Mutating an antibody Fv against a BlaI/MecI/CopY family regulator

The target is a BlaI/MecI/CopY family transcriptional regulator from Saprospirales.

Target sequence: MTDRKPTDAELEVLRILWEHGPSSVRFVNEALSKNREVVYTTTLKMMQVMTEKKGFLKRDTSDRTHLYEALLTQEQVQQNMFDRMLDSVFQGSPLKLVVQALGHENTSLEDLEAIKEIISQLEKEKQ

Starting Fv, numbered sequentially along each chain: VH: QVQLKESGPGILQPSQTLSLTCSFSGFSLSTPGVRMSWIRQPSGKGLEWLAHIYSHDGKIYNPSLKSRLKISKDTSNNQVFLKITSVDTADTATYYCVQYPHQYWGQGTSVTVSS VL: DIVLTQSPGSLAVSLGQRATISCRASESVYYLGNNDFHWYQQKPGQPPKLLIYRVSNRASGIPDRFSGSGSRTDFTLTINPVEADDVATYYCQQYFPFHLTFGAGTKLEIK

Predicted structure:
């Protein structure tokens, strides 16, 4: 498994594969095209690079239509991105990152109540 | 309630084509990420995976058997099919269809290839 | 393909005691769907029945005396305490990208 960070375009491919399972280049290209214009050969080349050079995908050739599967899980990618942001932007301070996230415009009162519950439970565990 | 039921010929002769049907209810092959698989088990032996088919009609075969296998589906009638060509006695087994990710199994259908 | 090696091949345990079944993968499954490692129970004349999914999660209706643990290459099914209803063959199973592989099984018997 490589430590290289997926590009935004590669993340779009990974999300499609996480949702639908192993998929052909044509299926991925059609899914990408719902959001923006994507040329088939661009998708093909990207998925080949993700497979052959970056190690993000694996290809099955047992049927005429080749399928690609993500080797990175969503959880692995999220954790890697979290760790890099923590180190590079928030100076290794989980508190700073959490404060920034809680102040984000999409944090609801329901989210805050859920987070309070989690904090309360964690405090009990430290006793 | 999820149900899967396999059906097949019961007995067939060497060199014939084995045709299997999995009929199911309680879920749809149209759901993203649903996979149907065929797995077989010779009497008193372990389990061997044969093929997958996905909601988007992607197909994957066991490499050791791929030249003899064909998987297909009929989404509107809730069925998945498997064909195995040129059978011999080594193909005698109970055949199961399995839904993923929830890992629902059918009861299996017994197939005997007799000489 | 990832080979799963179960041990022991058979196991005889007294009622009320602990049974431990091991499954070793030929390669780490950490990057290849660590969450797709499972344990099945199979009684004679029946299809396999899911016991534990994604290493340690009990399937619906499975009693607490079944537990799973492990990581990367080494996985364990524990049955404690063993009851008469537990006489069966147990299989581990993993999903390598695209391909399913199974262990050879472990027969559990009551002494």
């Amino acid at each position: 498994m490589t430590d290289r960070k997926p590009t935004d375009a590669e993340l779009e491919v990974l999300r499609i594969l996480w949702e639908h399972g192993p998929s052909s280049v044509r299926f991925v290209n059609e899914a990408l095209s719902k959001n923006r214009e994507v040329v088939y050969t661009t998708t093909l080349k990207m998925m080949q690079v993700m497979t052959e050079k970056k190690g993000f995908l694996k290809r099955d050739t047992s049927d005429r239509t080749h399928l690609y599967e993500a080797l990175l899980t969503q959880e692995q990618v999220q954790q890697n991105m979290f760790d890099r942001m923590l180190d590079s932007v928030f100076q290794g301070s989980p508190l700073k990152l959490v404060v920034q996230a809680l102040g984000h415009e999409n944090t609801s009162l329901e989210d805050l109540e859920a987070i309070k519950e989690i904090i309360s439970q964690l405090e009990k565990e430290k006793q | 309630q999820v149900q899967l039921k396999e059906s097949g010929p019961g007995i067939l002769q060497p060199s014939q084509t084995l045709s299997l049907t999995c009929s199911f209810s309680g879920f749809s092959l149209s759901t993203p990420g649903v996979r149907m698989s065929w797995i077989r088990q010779p009497s008193g032996k372990g389990l061997e995976w044969l093929a997958h088919i996905y909601s988007h009609d992607g197909k994957i075969y066991n490499p050791s058997l791929k030249s003899r296998l064909k998987i297909s589906k009929d989404t509107s009638n809730n069925q998945v099919f498997l064909k195995i060509t040129s059978v011999d006695t080594a193909d005698t087994a109970t055949y199961y269809c399995v839904q993923y990710p929830h890992q629902y199994w059918g009861q299996g259908t017994s197939v005997t290839v007799s000489s | 393909d990832i080979v799963l090696t179960q041990s022991p091949g058979s196991l005889a345990v007294s009622l009320g005691q602990r049974a431990t079944i091991s499954c070793r993968a030929s390669e780490s499954v950490y990057y290849l769907g660590n969450n797709d490692f499972h344990w099945y129970q199979q009684k004679p004349g029946q299809p396999p029945k899911l016991l534990i999914y994604r290493v340690s999660n009990r399937a619906s209706g499975i009693p607490d005396r079944f537990s799973g643990s492990g990581s990367r290459t080494d996985f364990t099914l524990t049955i404690n305490p063993v009851e008469a209803d537990d006489v069966a063959t147990y299989y581990c199973q993993q999903y390598f990208p695209f391909h399913l592989t199974f262990g050879a099984g472990t027969k559990l018997e009551i002494k």

Every structure and change in binding here comes from computation, not measurement.

The first mutant, VL Y95F/F98A, is a large predicted loss. In the starting design, VL Y95 hydrogen bonds to target E69, while VL F98 lies against target P22, K58, R59, D60 and L67 through E69. The mutations remove a hydroxyl and an entire ring, and the model cannot place the mutant reliably. Either deletion could be responsible, so the starting design remains the baseline.

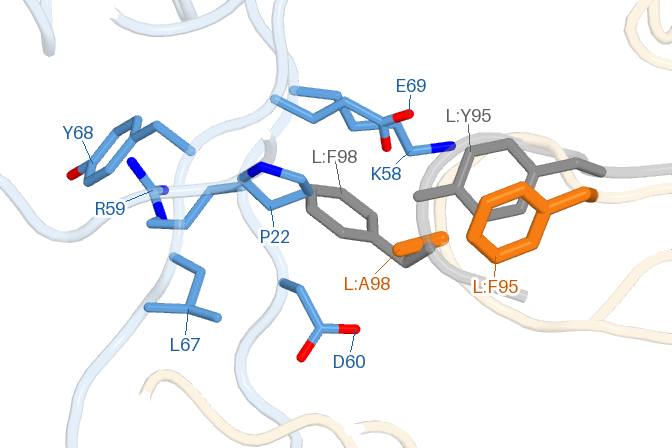
VL F98A and Y95F near target P22, K58 to D60 and L67 to E69, with old side chains gray, new ones orange and target residues blue. Here and below, any dashes link polar atoms that lie close in one sampled model; a bond that most other predictions lack is treated as absent in the text.

VL P97S/H99R is expected to be a weaker binder. Serine keeps the proline's contact with target K58 but gives up target L71, a greasy partner better suited to a nonpolar ring. Arginine only grazes target D60, as histidine did, and forms no salt bridge. The bond from VL Y95 to target E69 also disappears, as do VH contacts with target S62 and D63.

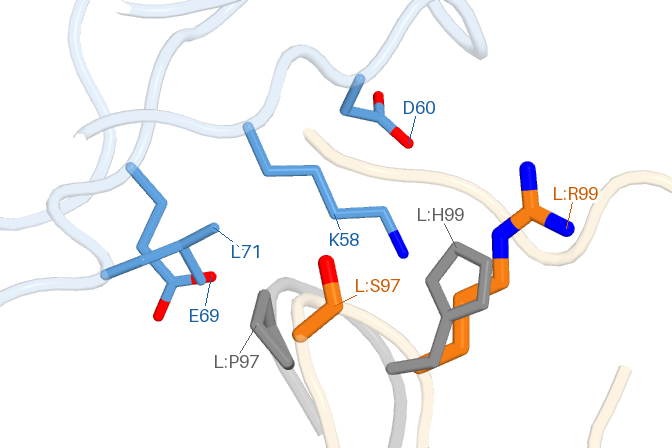
VL P97S and H99R with target K58, D60, E69 and L71.

Predicted affinity is much lower for VH I60L with VL P97S. The baseline's VH I60 rests on target P22, D60 and L67, and the mutant has no dependable binding mode. Since VL P97S still docked in the previous mutant, leucine's different branching is a suspect, though it is not tested alone.

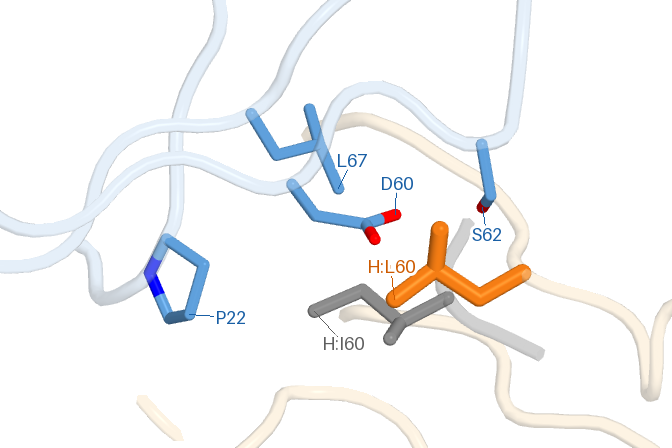
VH I60L with target P22, D60, S62 and L67.

VL Y30F/Y31W is predicted to be severely damaging. VL Y30 has no consistent target contact, and VL Y31 merely brushes target L71 and Q76, yet the mutant's placement becomes uncertain. Such sparse contacts do not explain the result.

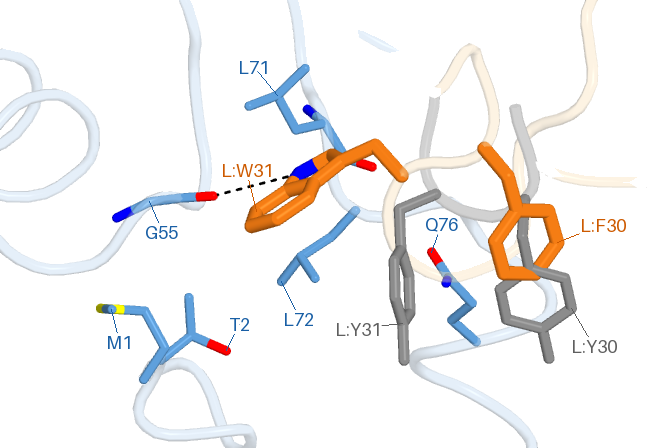
VL Y31W and Y30F with target M1, T2, G55, L71, L72 and Q76.

VH P32N/H56L is far inferior by the score. VH P32 normally touches target H20, while VH H56 sits against target F27 and hydrogen bonds to the backbone of target H20 and P22. Leucine's side chain cannot make those bonds, and asparagine lacks proline's rigidity. Both changes may contribute to the lack of a convincing complex.

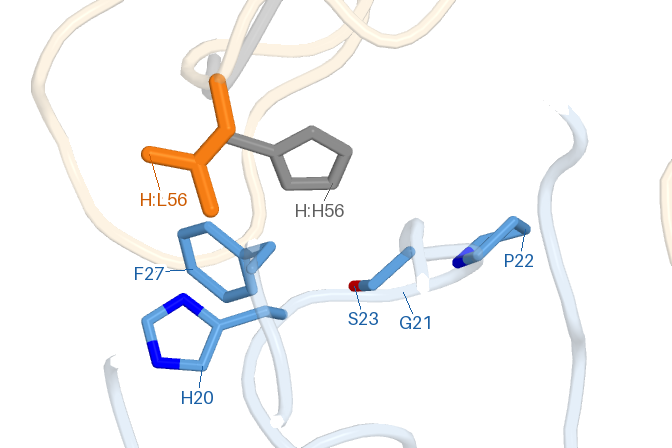
VH H56L, laid onto the baseline's pose, with target H20 to S23 and F27.

Pairing VH K59N with VL Y95H brings a steep predicted loss. The lysine lies against target D63, and asparagine removes a positive charge beside that acid. Histidine can donate a hydrogen bond, but may be too short to reach target E69 as tyrosine does. No trustworthy model emerges to check either idea.

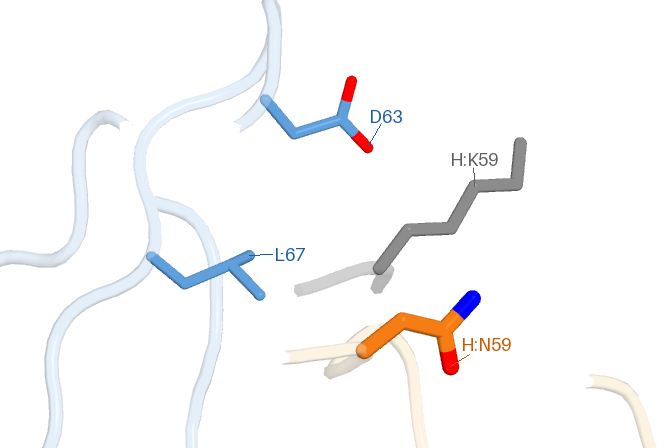
VH K59N with target D63 and L67.

VH H56N with VL Y31M is expected to be a much weaker binder, and its orientation on the target is unresolved. Asparagine is polar like histidine but has no ring to lay against target F27. Together with the leucine result, this suggests VH position 56 needs both hydrogen bonding and a ring, although the accompanying mutations cloud both comparisons.

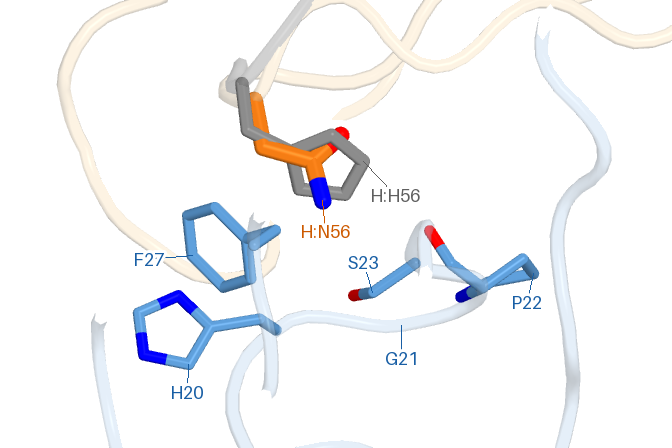
VH H56N, laid onto the baseline's pose, with target H20 to S23 and F27.

With VH I60T and VL Y95L, predicted affinity is far lower. Threonine keeps isoleucine's branching but offers less nonpolar surface to target P22 and L67, and leucine has no hydroxyl for target E69. The mutant does not dock reliably. As leucine also fared badly at VH position 60, both shape and hydrophobicity may matter there.

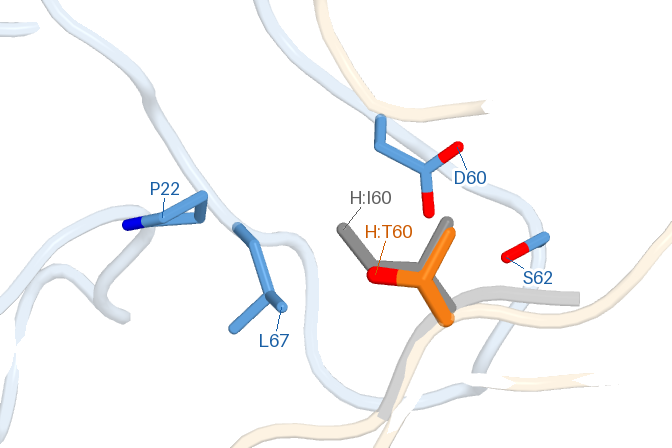
VH I60T with target P22, D60, S62 and L67.

Combining VH Y61H and VL Y95F is predicted to be very damaging. VH Y61 touches target S62 and D63 and bonds to S62 through its own backbone, which histidine could in principle still do. The model finds no settled arrangement. Every replacement of VL Y95 has ended this way, hinting that tyrosine matters, but each came with a second mutation.

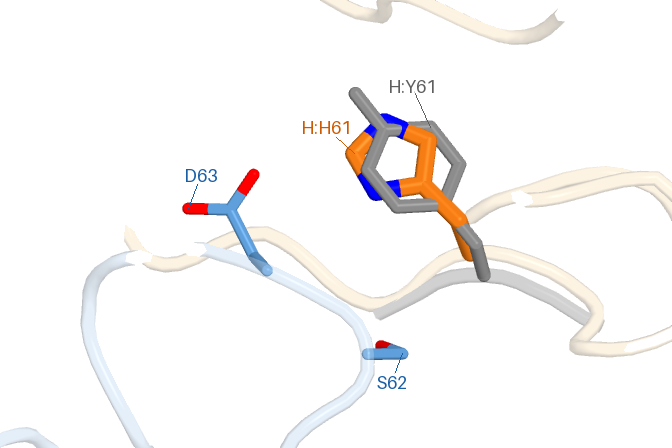
VH Y61H with target S62 and D63.

VH P32R with VL F98R gives a major predicted loss. Arginine at VL position 98 might seem to suit target D60 and E69, but it puts a flexible, charged chain where a flat ring covered a broad patch that includes target K58 and R59. The other arginine replaces the compact proline against target H20. No credible complex results, and the starting design is still the baseline.

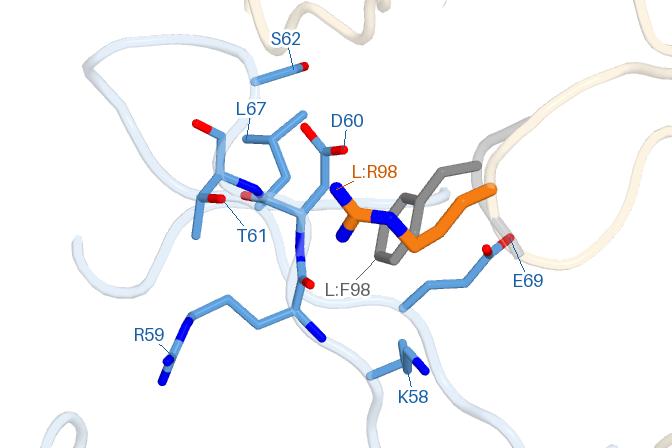
VL F98R, laid onto the baseline's pose, with target K58 to S62, L67 and E69.

VL Y30W/D36N is superior by the score and becomes the baseline. Neither position holds a lasting target contact before or after. Elsewhere, the backbone of VL P97 gains a hydrogen bond to target K58, while that of VL F98 loses one to target E69. The benefit may come indirectly from loop shape or charge, but the contacts do not account for it.

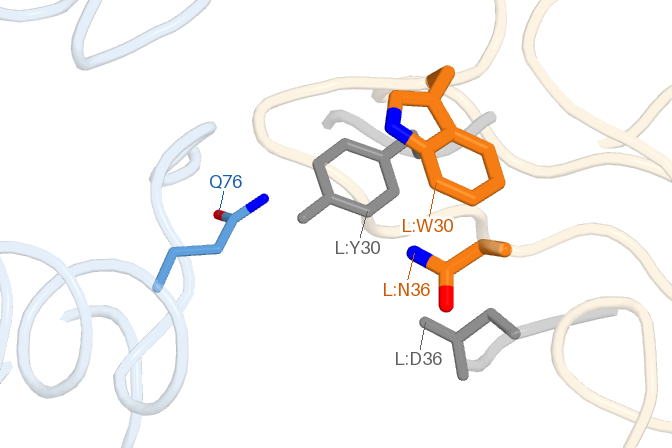
VL Y30W and D36N with target Q76.

Adding VH G58A and VL L32Y yields a predicted gain, and both are carried forward. Alanine's methyl group now rests on target L67, which glycine hardly reached. In the baseline, VL L32 touches target L72 and bonds through its backbone to target Q76. Tyrosine spreads across target R4, L71, L72 and Q76 and hydrogen bonds to the backbone of target G55. Both mutations plausibly fill unused space, and their shares cannot be separated.

Other contacts shift too. VH K66 gains a salt bridge to target D63, VH Y54 reaches target G21, and VL F98 recovers its bond to target E69. Meanwhile VH Y61 lets go of target S62, and VH I60 of target D60.

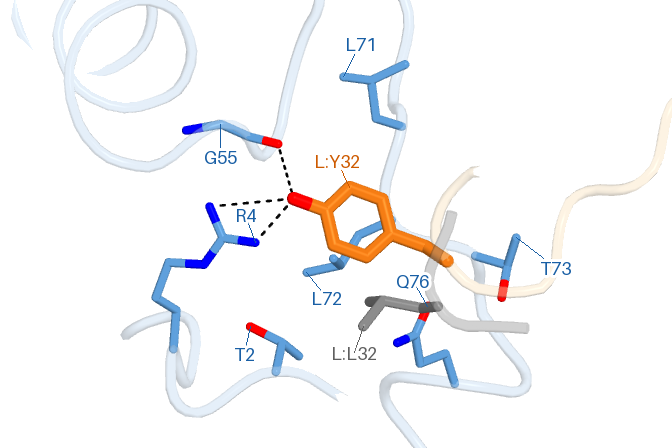
VL L32Y with target T2, R4, G55, L71 to T73 and Q76.

On this new baseline, predicted affinity is lower for VL Y32F/P97F. Phenylalanine at VL position 32 stays against target L71, L72 and Q76 and gains a backbone bond to Q76, but loses target R4 and the bond to target G55. At VL position 97, the ring keeps target K58 and trades target E69 for L71. The missing hydroxyl is a reasonable explanation, though losing the proline could matter too.

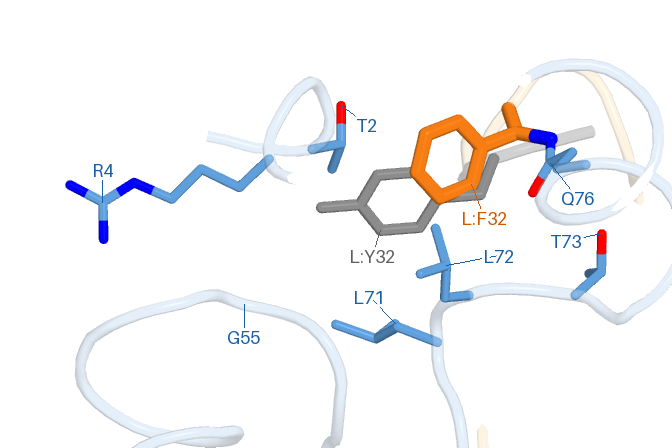
VL Y32F with target T2, R4, G55, L71 to T73 and Q76.

VH Y54W with VL F96Y is predicted to be tolerated, scoring about level with the baseline, which stays. Tryptophan keeps target P22 but loses target G21. The new tyrosine reaches target K58 and L71, where phenylalanine had no steady contact. VL P97 gains a backbone bond to target K58, while VH I60 loses target P22 and VL F98 its bond to target E69, so the changes may cancel.

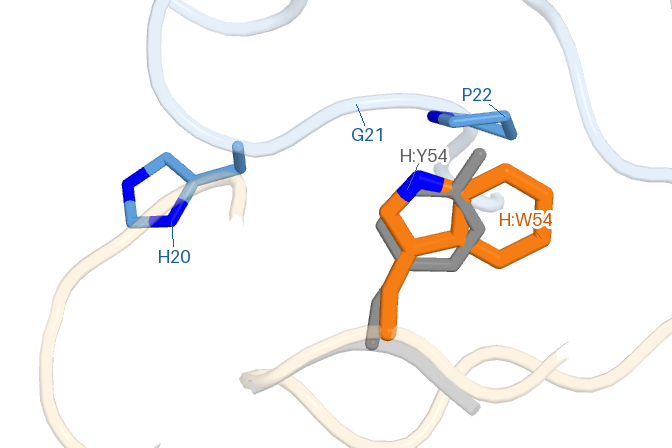
VH Y54W with target H20, G21 and P22.

The best design overall carries VH G58A and VL Y30W/L32Y/D36N. It has a confidently modelled interface and is expected to be a much stronger binder than the starting Fv.

Final sequences: VH: QVQLKESGPGILQPSQTLSLTCSFSGFSLSTPGVRMSWIRQPSGKGLEWLAHIYSHDAKIYNPSLKSRLKISKDTSNNQVFLKITSVDTADTATYYCVQYPHQYWGQGTSVTVSS VL: DIVLTQSPGSLAVSLGQRATISCRASESVWYYGNNNFHWYQQKPGQPPKLLIYRVSNRASGIPDRFSGSGSRTDFTLTINPVEADDVATYYCQQYFPFHLTFGAGTKLEIK

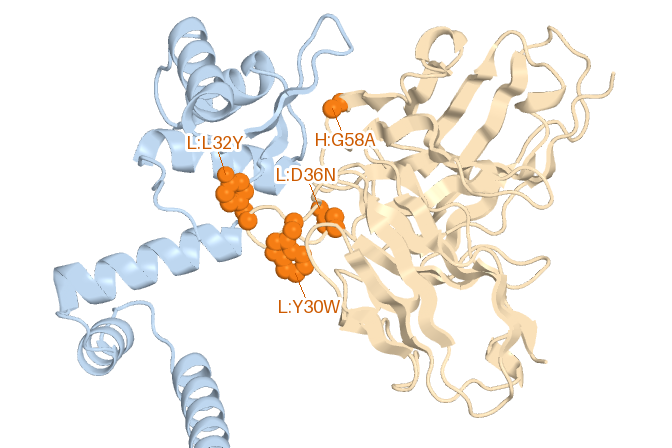
The final complex, with the target pale blue, the binder pale orange and side chains that differ from the start as orange spheres.

For this target, the predictions favor an aromatic VL F98 across the patch around target P22, K58 to D60 and L67 to E69, with VL P97 beside it. They favor tyrosine at VL position 32, whose ring can cover target L71 and L72 while its hydroxyl reaches the backbone of target G55. On VH, they favor P32 against target E19 and H20, the polar ring of H56 by target P22, S23 and F27, an aromatic at position 54, compact nonpolar A58 and I60 on target L67, and a positive K66 near target D63.

The predictions discourage shrinking or charging VL F98, swapping VH H56 or I60 even for similar residues, and replacing VL Y95, although it is not among the final design's main contacts. Because all mutations came in pairs, these single-position preferences remain inferences.